The target is the DUF2200 domain-containing protein from Intestinibaculum porci: MPSKIYSMSFAKIYPLLVQKVVRKGRLPEEADAVISLLTGYSSEEIHAACEANVDYSTFFANAPHYHEHADALKGRVCNVRVETIEEPLMKQIRQLDLLIDLLAKGKSLEAITSLFGE

The starting nanobody, numbered sequentially along its chain, is: QVQLVESGGGSVQAGGSLRLSCAASGNTFRIIQMGWFRQGPGKEREGVASILTLLGTTYYTDSVKGRFTISQDNAKNTIYLQMNSLKPEDTAMYFCAGSDNIFGVDLKESDFRYWGRGTQVTVSS

This is the structural model for those sequences.
């Protein structure tokens, strides 16, 4: 069965991603920067996707420029290593969650950017 | 460093009700989602219900829909499972679980990081 997360509204998911960083003292704009780095969306486009109530699958499908080196990302989201995920949409979703998690743990945007390699 | 403590288990006749509680303590700010799992005799542990703590959105496995209700009291870092119209098939060890991610909406064990030690529910016919 497809994950229930695919059809969840991005408007419901975005506050959860922001919550992870804000409760660690980071700014919501830093969450936007990480989303932008991975997907190519501008902050304005991120908020427009919330207002349009697109589901999470559509959010990723419409990404203006998904990072060409996203497959360099490695790490765990809970008990799942992102690099081992075969299903493309779930991999993208977990790649974003990984980056938000790293930001919340104190990694700088510069350090996060370097994870994509050369 | 999240502790989850279940309470409210016990024995009840078929058709009866029980209410389980799970109190979270420690680094509870890490919790995005909480839920209930159960393991019946000779069965694998299965997801029952979960709740996204920020939004209040709830998810249920099909076999309990309409009979069980998950709820929360955010002031107490506590979730509840109201179990009505209990059946012998509901007999299981019930575990509270917590997740620091959004993937627990699928009620998969691997998406939950924190676990209680369980409380027994026995439903006799």
């Amino acid at each position: 069965m497809p994950s229930k997360i695919y059809s969840m509204s991005f408007a419901k998911i975005y506050p959860l991603l922001v919550q992870k960083v804000v409760r660690k003292g980071r700014l919501p704009e830093e969450a936007d920067a990480v989303i932008s780095l991975l997907t190519g969306y501008s902050s304005e486009e991120i908020h427009a996707a919330c207002e349009a109530n697109v589901d999470y699958s559509t959010f990723f499908a419409n990404a203006p420029h998904y990072h060409e080196h996203a497959d360099a990302l490695k790490g765990r989201v809970c008990n799942v290593r992102v690099e081992t995920i075969e299903e493309p949409l779930m991999k993208q979703i977990r790649q974003l969650d990984l980056l938000i998690d790293l930001l919340a743990k104190g990694k700088s945007l510069e350090a996060i950017t370097s994870l994509f390699g050369e | 460093q999240v502790q989850l403590v279940e309470s409210g288990g016990g024995s009840v006749q078929a058709g009866g009700s029980l209410r389980l509680s799970c109190a979270a303590s420690g680094n509870t700010f890490r919790i995005i989602q909480m839920g209930w799992f159960r393991q019946g005799p000779g069965k694998e542990r299965e997801g029952v219900a979960s709740i996204l703590t920020l939004l209040g959105t709830t998810y249920y496995t099909d076999s309990v829909k309409g009979r069980f209700t998950i709820s929360q009291d955010n002031a107490k870092n506590t979730i509840y499972l109201q179990m009505n119209s209990l059946k012998p098939e509901d007999t299981a060890m019930y575990f509270c679980a917590g997740s620091d991610n959004i993937f627990g909406v699928d009620l998969k064990e691997s998406d939950f990081r924190y676990w209680g030690r369980g409380t027994q529910v026995t439903v006799s016919s």

Every structure and outcome here is computed rather than measured, so effects on binding are at best informed guesses.

Suppose someone swaps I31V+D106F+D111T+R113L into the nanobody. Would that be an upgrade for binding?

No, a large downgrade is predicted, with no reliable placement on the target. In the starting CDR3 loop, D106 hydrogen-bonds to target S3 and the backbone of target K4, and D111 forms a salt bridge with target R94. Binder I31 and R113 only graze the target, so removing the two carboxylates is the likelier cause.

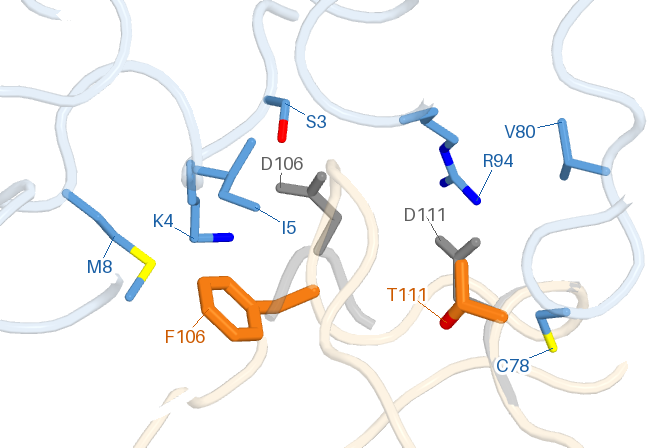
D106F+D111T is laid onto the earlier pose near target S3, K4 and R94, with old side chains gray, new ones orange and target residues blue. The close-ups each come from a single predicted structure, whose polar contacts are dashed; the text goes by what most predictions agree on, which may be fewer bonds.

Is binding diminished in the I32V+L52K+L54F+N101K variant?

Yes, predicted binding is greatly diminished, and the variant finds no convincing fit. Originally, binder I32 rests on target K20, while CDR2 residues L52 and L54 cover target L16. The new lysines may suit this greasy, lysine-flanked patch poorly, though no edit can be singled out.

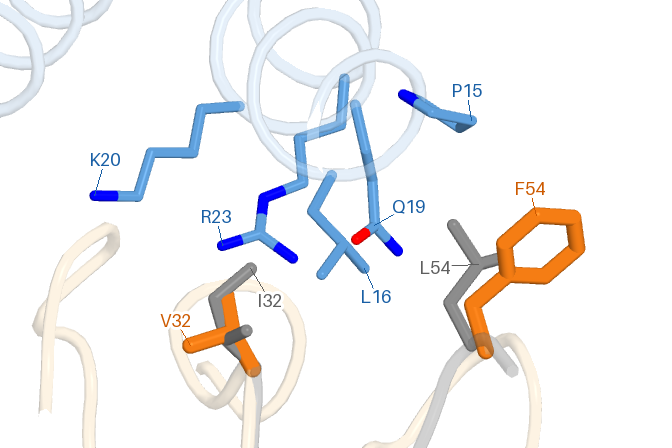
L54F+I32V is overlaid on the earlier pose beside target P15, L16, Q19 and K20.

Should I expect F29G+L55Y to boost binding?

Yes, a boost is predicted, and this variant replaces the start as the current lead. In CDR2, Y55 keeps leucine's packing against target K12 and L16 and adds a hydrogen bond to the K12 backbone. In CDR1, G29 retains a backbone hydrogen bond to target R23, which needs no side chain. Elsewhere, binder I32 replaces L52 against target L16, binder Y59 meets target K4, and binder S110 bonds backbone to backbone with target N79. Either edit could be responsible.

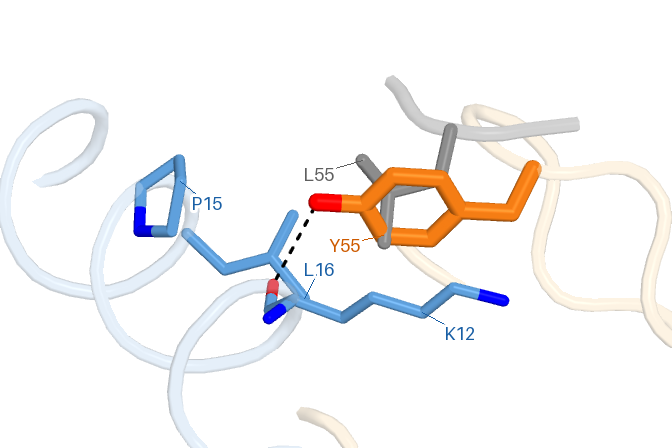
L55Y is shown with target K12, P15 and L16.

Would swapping in Y55E+F103Y+D106Y+D111N be an upgrade?

No, it is modelled as a severe downgrade, with no dependable bound structure. In the current lead, F103 of CDR3 sits in a largely hydrophobic pocket lined by target I5, V77, M90, I93, R94 and D97. The variant adds a hydroxyl there and replaces the side chains that bond to target K12, S3 and R94, so several losses may combine.

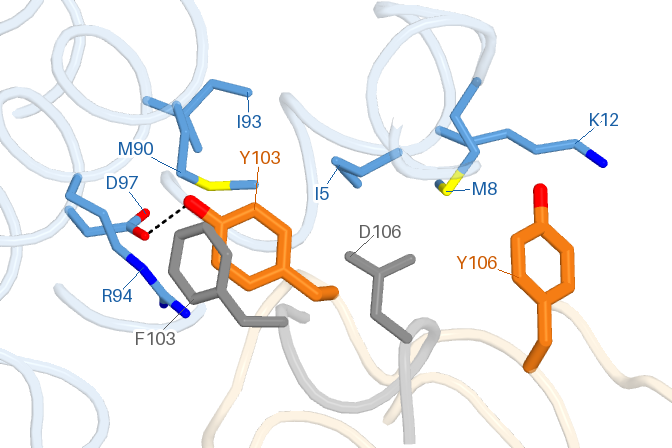
F103Y+D106Y appears with target I5, M8, M90, I93, R94 and D97.

Does L54I+F103Y diminish binding?

Yes, the predicted loss is large, and the new contacts are uncertain. Binder L54 lies against target L16 in the current lead. Isoleucine branches closer to the backbone and may fit differently, while tyrosine makes the pocket residue more polar.

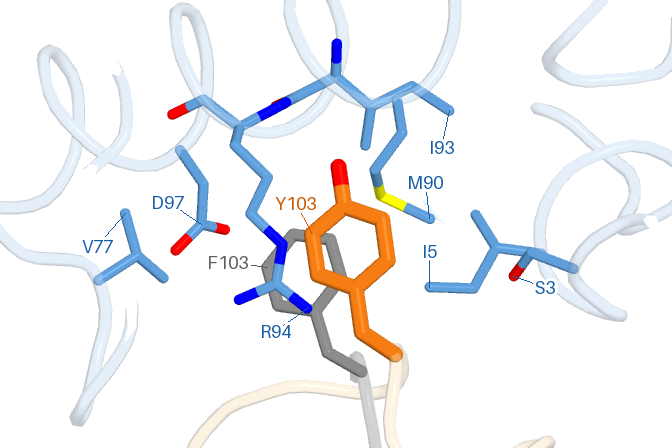
F103Y is superimposed on the earlier pose among target I5, M90, I93 and D97.

Should I expect a boost from D106L?

No, expect a steep decline, with no clear docking position. Leucine is close to aspartate in size, but its side chain cannot hydrogen-bond to target S3 or the K4 backbone. The current lead, at least, seems to depend on that polar anchor.

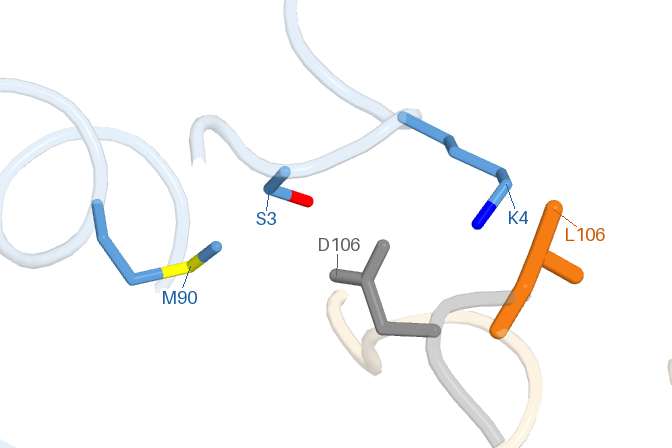
D106L is laid onto the earlier pose near target S3, K4 and M90.

Suppose the edits are Y55A+I102Q. Is that an upgrade?

No, the prediction is a major downgrade, without a trustworthy complex. Alanine removes the ring lying on target K12 and L16. Glutamine puts a polar amide where CDR3's I102 touches target I5 and I13. Either could cost hydrophobic packing.

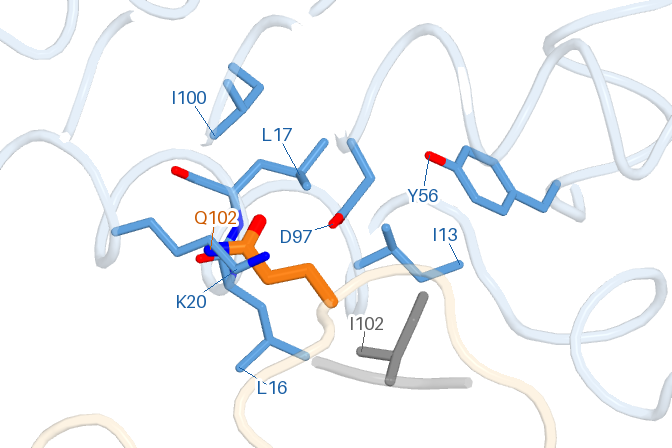
I102Q is overlaid on the earlier pose among target I13, L16, L17 and K20.

Is binding diminished by F103Y alone?

Yes, predicted binding is diminished. Y103 stays in the pocket and even gains a hydrogen bond to target D97, while trading target V77 for C78. However, binder S110 loses its backbone bond to target N79. The new bond may not repay the cost of stripping water from the hydroxyl and adjusting the loop.

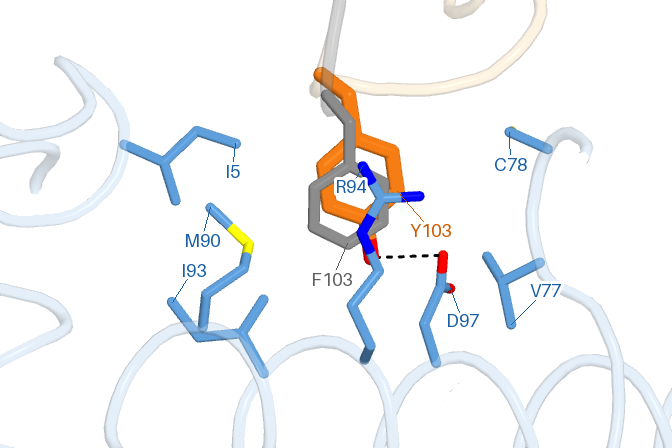
F103Y is shown with target V77, C78, M90, I93 and D97.

Is R30L+L52Q+Y55L+Y59E likely to boost binding?

No, expect a sharp decline. Binder L30 and Q52 gain packing on target K24 and L16 respectively, and E59 turns a contact with target K4 into a salt bridge. But L55 lacks tyrosine's hydrogen bond and its contact with target L16, while binder I32, I102 and F103 each lose some packing. Those losses may outweigh the gains.

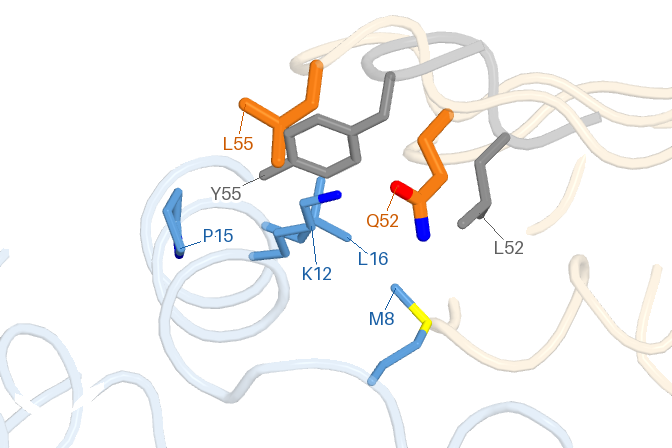
Y55L+L52Q appears beside target M8, K12, P15 and L16.

Suppose someone swaps in R30E+T57D. Would that be an upgrade?

Yes, a predicted upgrade, and it becomes the current lead. Binder R30 only brushes target R23, whereas E30 forms a salt bridge with target K24. In CDR2, T57 has no stable contact, whereas D57 pairs with target K12. Matching acids to these lysines plausibly explains the gain, although their shares are unknown.

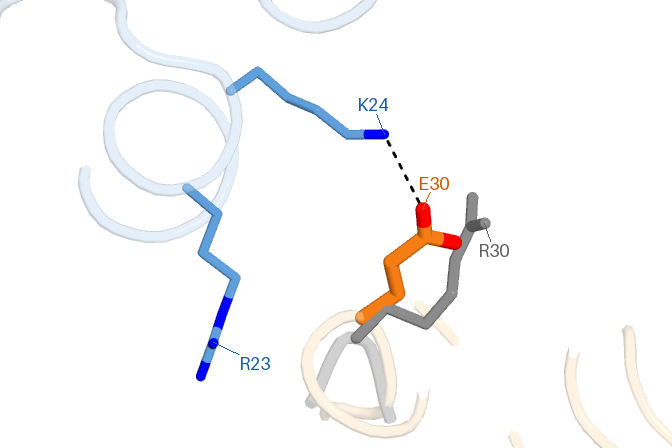
R30E is shown with target R23 and K24.

Is binding diminished in the Q33V variant?

No, it is predicted to be enhanced, and the edit joins the current lead. Neither side chain at this CDR1 position steadily touches the target. Binder L52 gains packing on target M8, while binder V105 loses it on target K4. The contacts do not clearly explain the result; an effect on loop shape is possible.

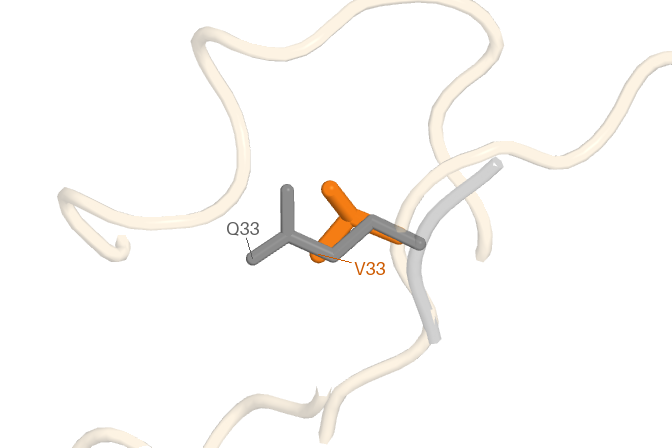
Q33V is shown with no target residue close enough to draw.

Should I expect Y55I+F103Y to boost binding?

No, expect a large decline. I55 still touches target K12 but loses the hydrogen bond to its backbone and the contact with target L16. Y103 again bonds to target D97, and binder S110 again parts from target N79. The drop exceeds that of F103Y alone in an earlier lead, suggesting that Y55 matters too.

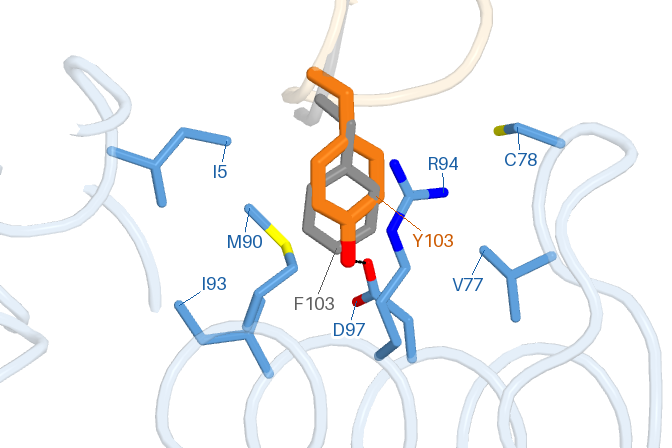
F103Y appears among target I5, M90, I93, R94 and D97.

Would E30Q+Y59W+F103Q+D106Y be an upgrade?

No, it is computed to be a heavy downgrade, and its placement is unresolved. Q30 lacks the charge that pairs with target K24, W59 enlarges the ring beside target K4, Q103 offers the pocket a polar amide, and Y106 replaces the aspartate bonded to target S3. Any of these could contribute.

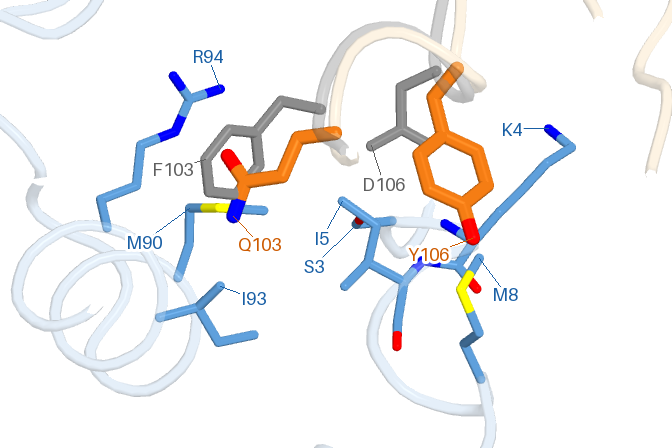
F103Q+D106Y is superimposed on the earlier pose near target S3, K4, I5, M90 and I93.

Does L54A+D100T+N101S+F103L diminish binding?

No, modelled binding is enhanced, making this the current lead. L103 keeps the pocket contacts with target I5, M90, I93 and R94 but leaves D97. Binder S101 now hydrogen-bonds to that aspartate, where N101 leaned on target V77. Binder T100 preserves the backbone bond to target K20, and A54 only skims target L16. A nonpolar residue in the pocket with a separate partner for D97 may be the advantage, but no edit is isolated.

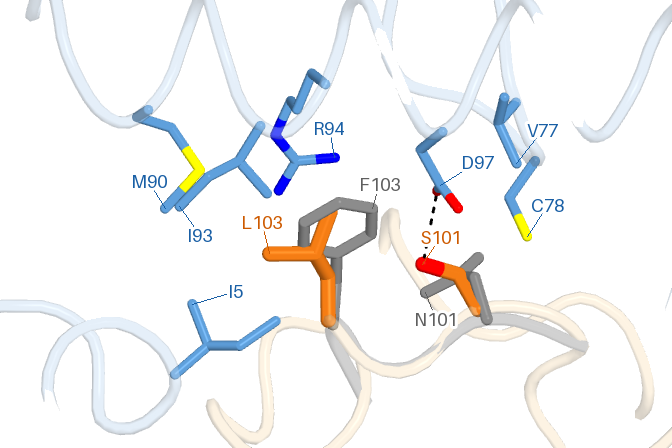
F103L+N101S is shown with target I5, V77, M90, I93 and D97.

Should I expect a boost from D106L+S110A?

No, expect about the same binding, so the current lead stays. L106 gives up the hydrogen bonds to target S3 and K4 and packs against target I5, which binder L103 releases. A110 keeps the backbone bond to target N79 and adds packing there. D106L alone is very costly in an earlier lead, so S110A or the intervening edits presumably compensate.

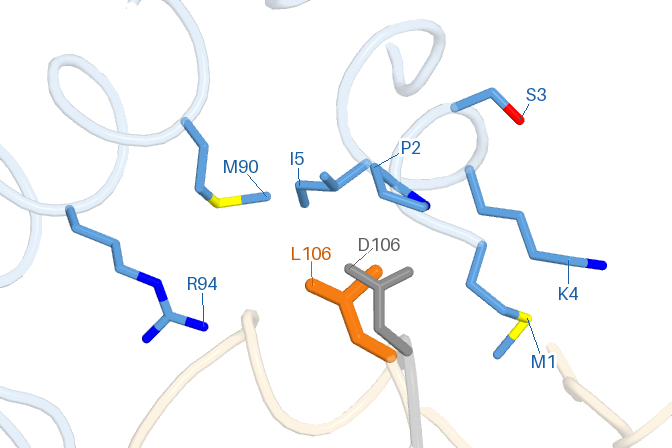
D106L appears beside target S3, K4 and I5.

The best design overall carries F29G+R30E+Q33V+L54A+L55Y+T57D+D100T+N101S+F103L and is predicted to bind far better than the start: QVQLVESGGGSVQAGGSLRLSCAASGNTGEIIVMGWFRQGPGKEREGVASILTAYGDTYYTDSVKGRFTISQDNAKNTIYLQMNSLKPEDTAMYFCAGSTSILGVDLKESDFRYWGRGTQVTVSS

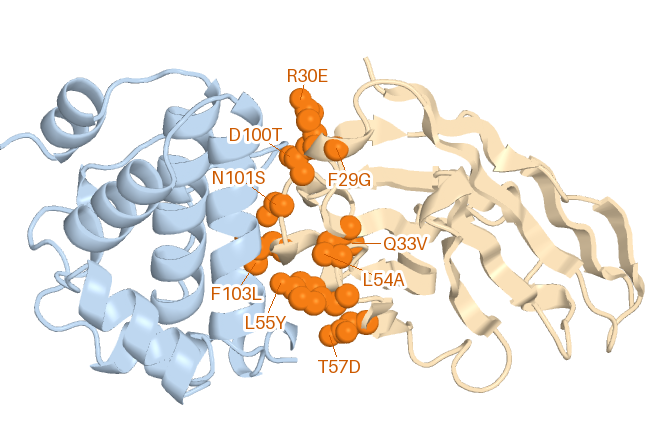
The final complex shows the target in pale blue and the binder in pale orange, with side chains that differ from the start as orange spheres.

What does this target want from a binder?

The predictions favor a hydrophobic CDR3 core, with I102 and V105 on the target's I5/M8 patch and leucine or phenylalanine at binder position 103 against target M90 and I93. In CDR2, they favor Y55, which both covers target K12 and L16 and supplies a hydrogen bond.

Around that core, they favor acids facing basic residues: binder E30, D57 and D111 pair with target K24, K12 and R94 respectively. Small polar side chains at binder 101 and 106 bond to target D97 and S3, and the backbone at binder 29, 100 and 110 holds target R23, K20 and N79.

They disfavor tyrosine at binder 103, and variants that replace Y55 or put glutamine at 102 or 103 all fare badly, though always alongside other edits. Binder D106 is safest kept, since its loss is tolerated in only one setting. An added hydrogen bond or salt bridge is no guarantee of better predicted binding when existing contacts are lost with it.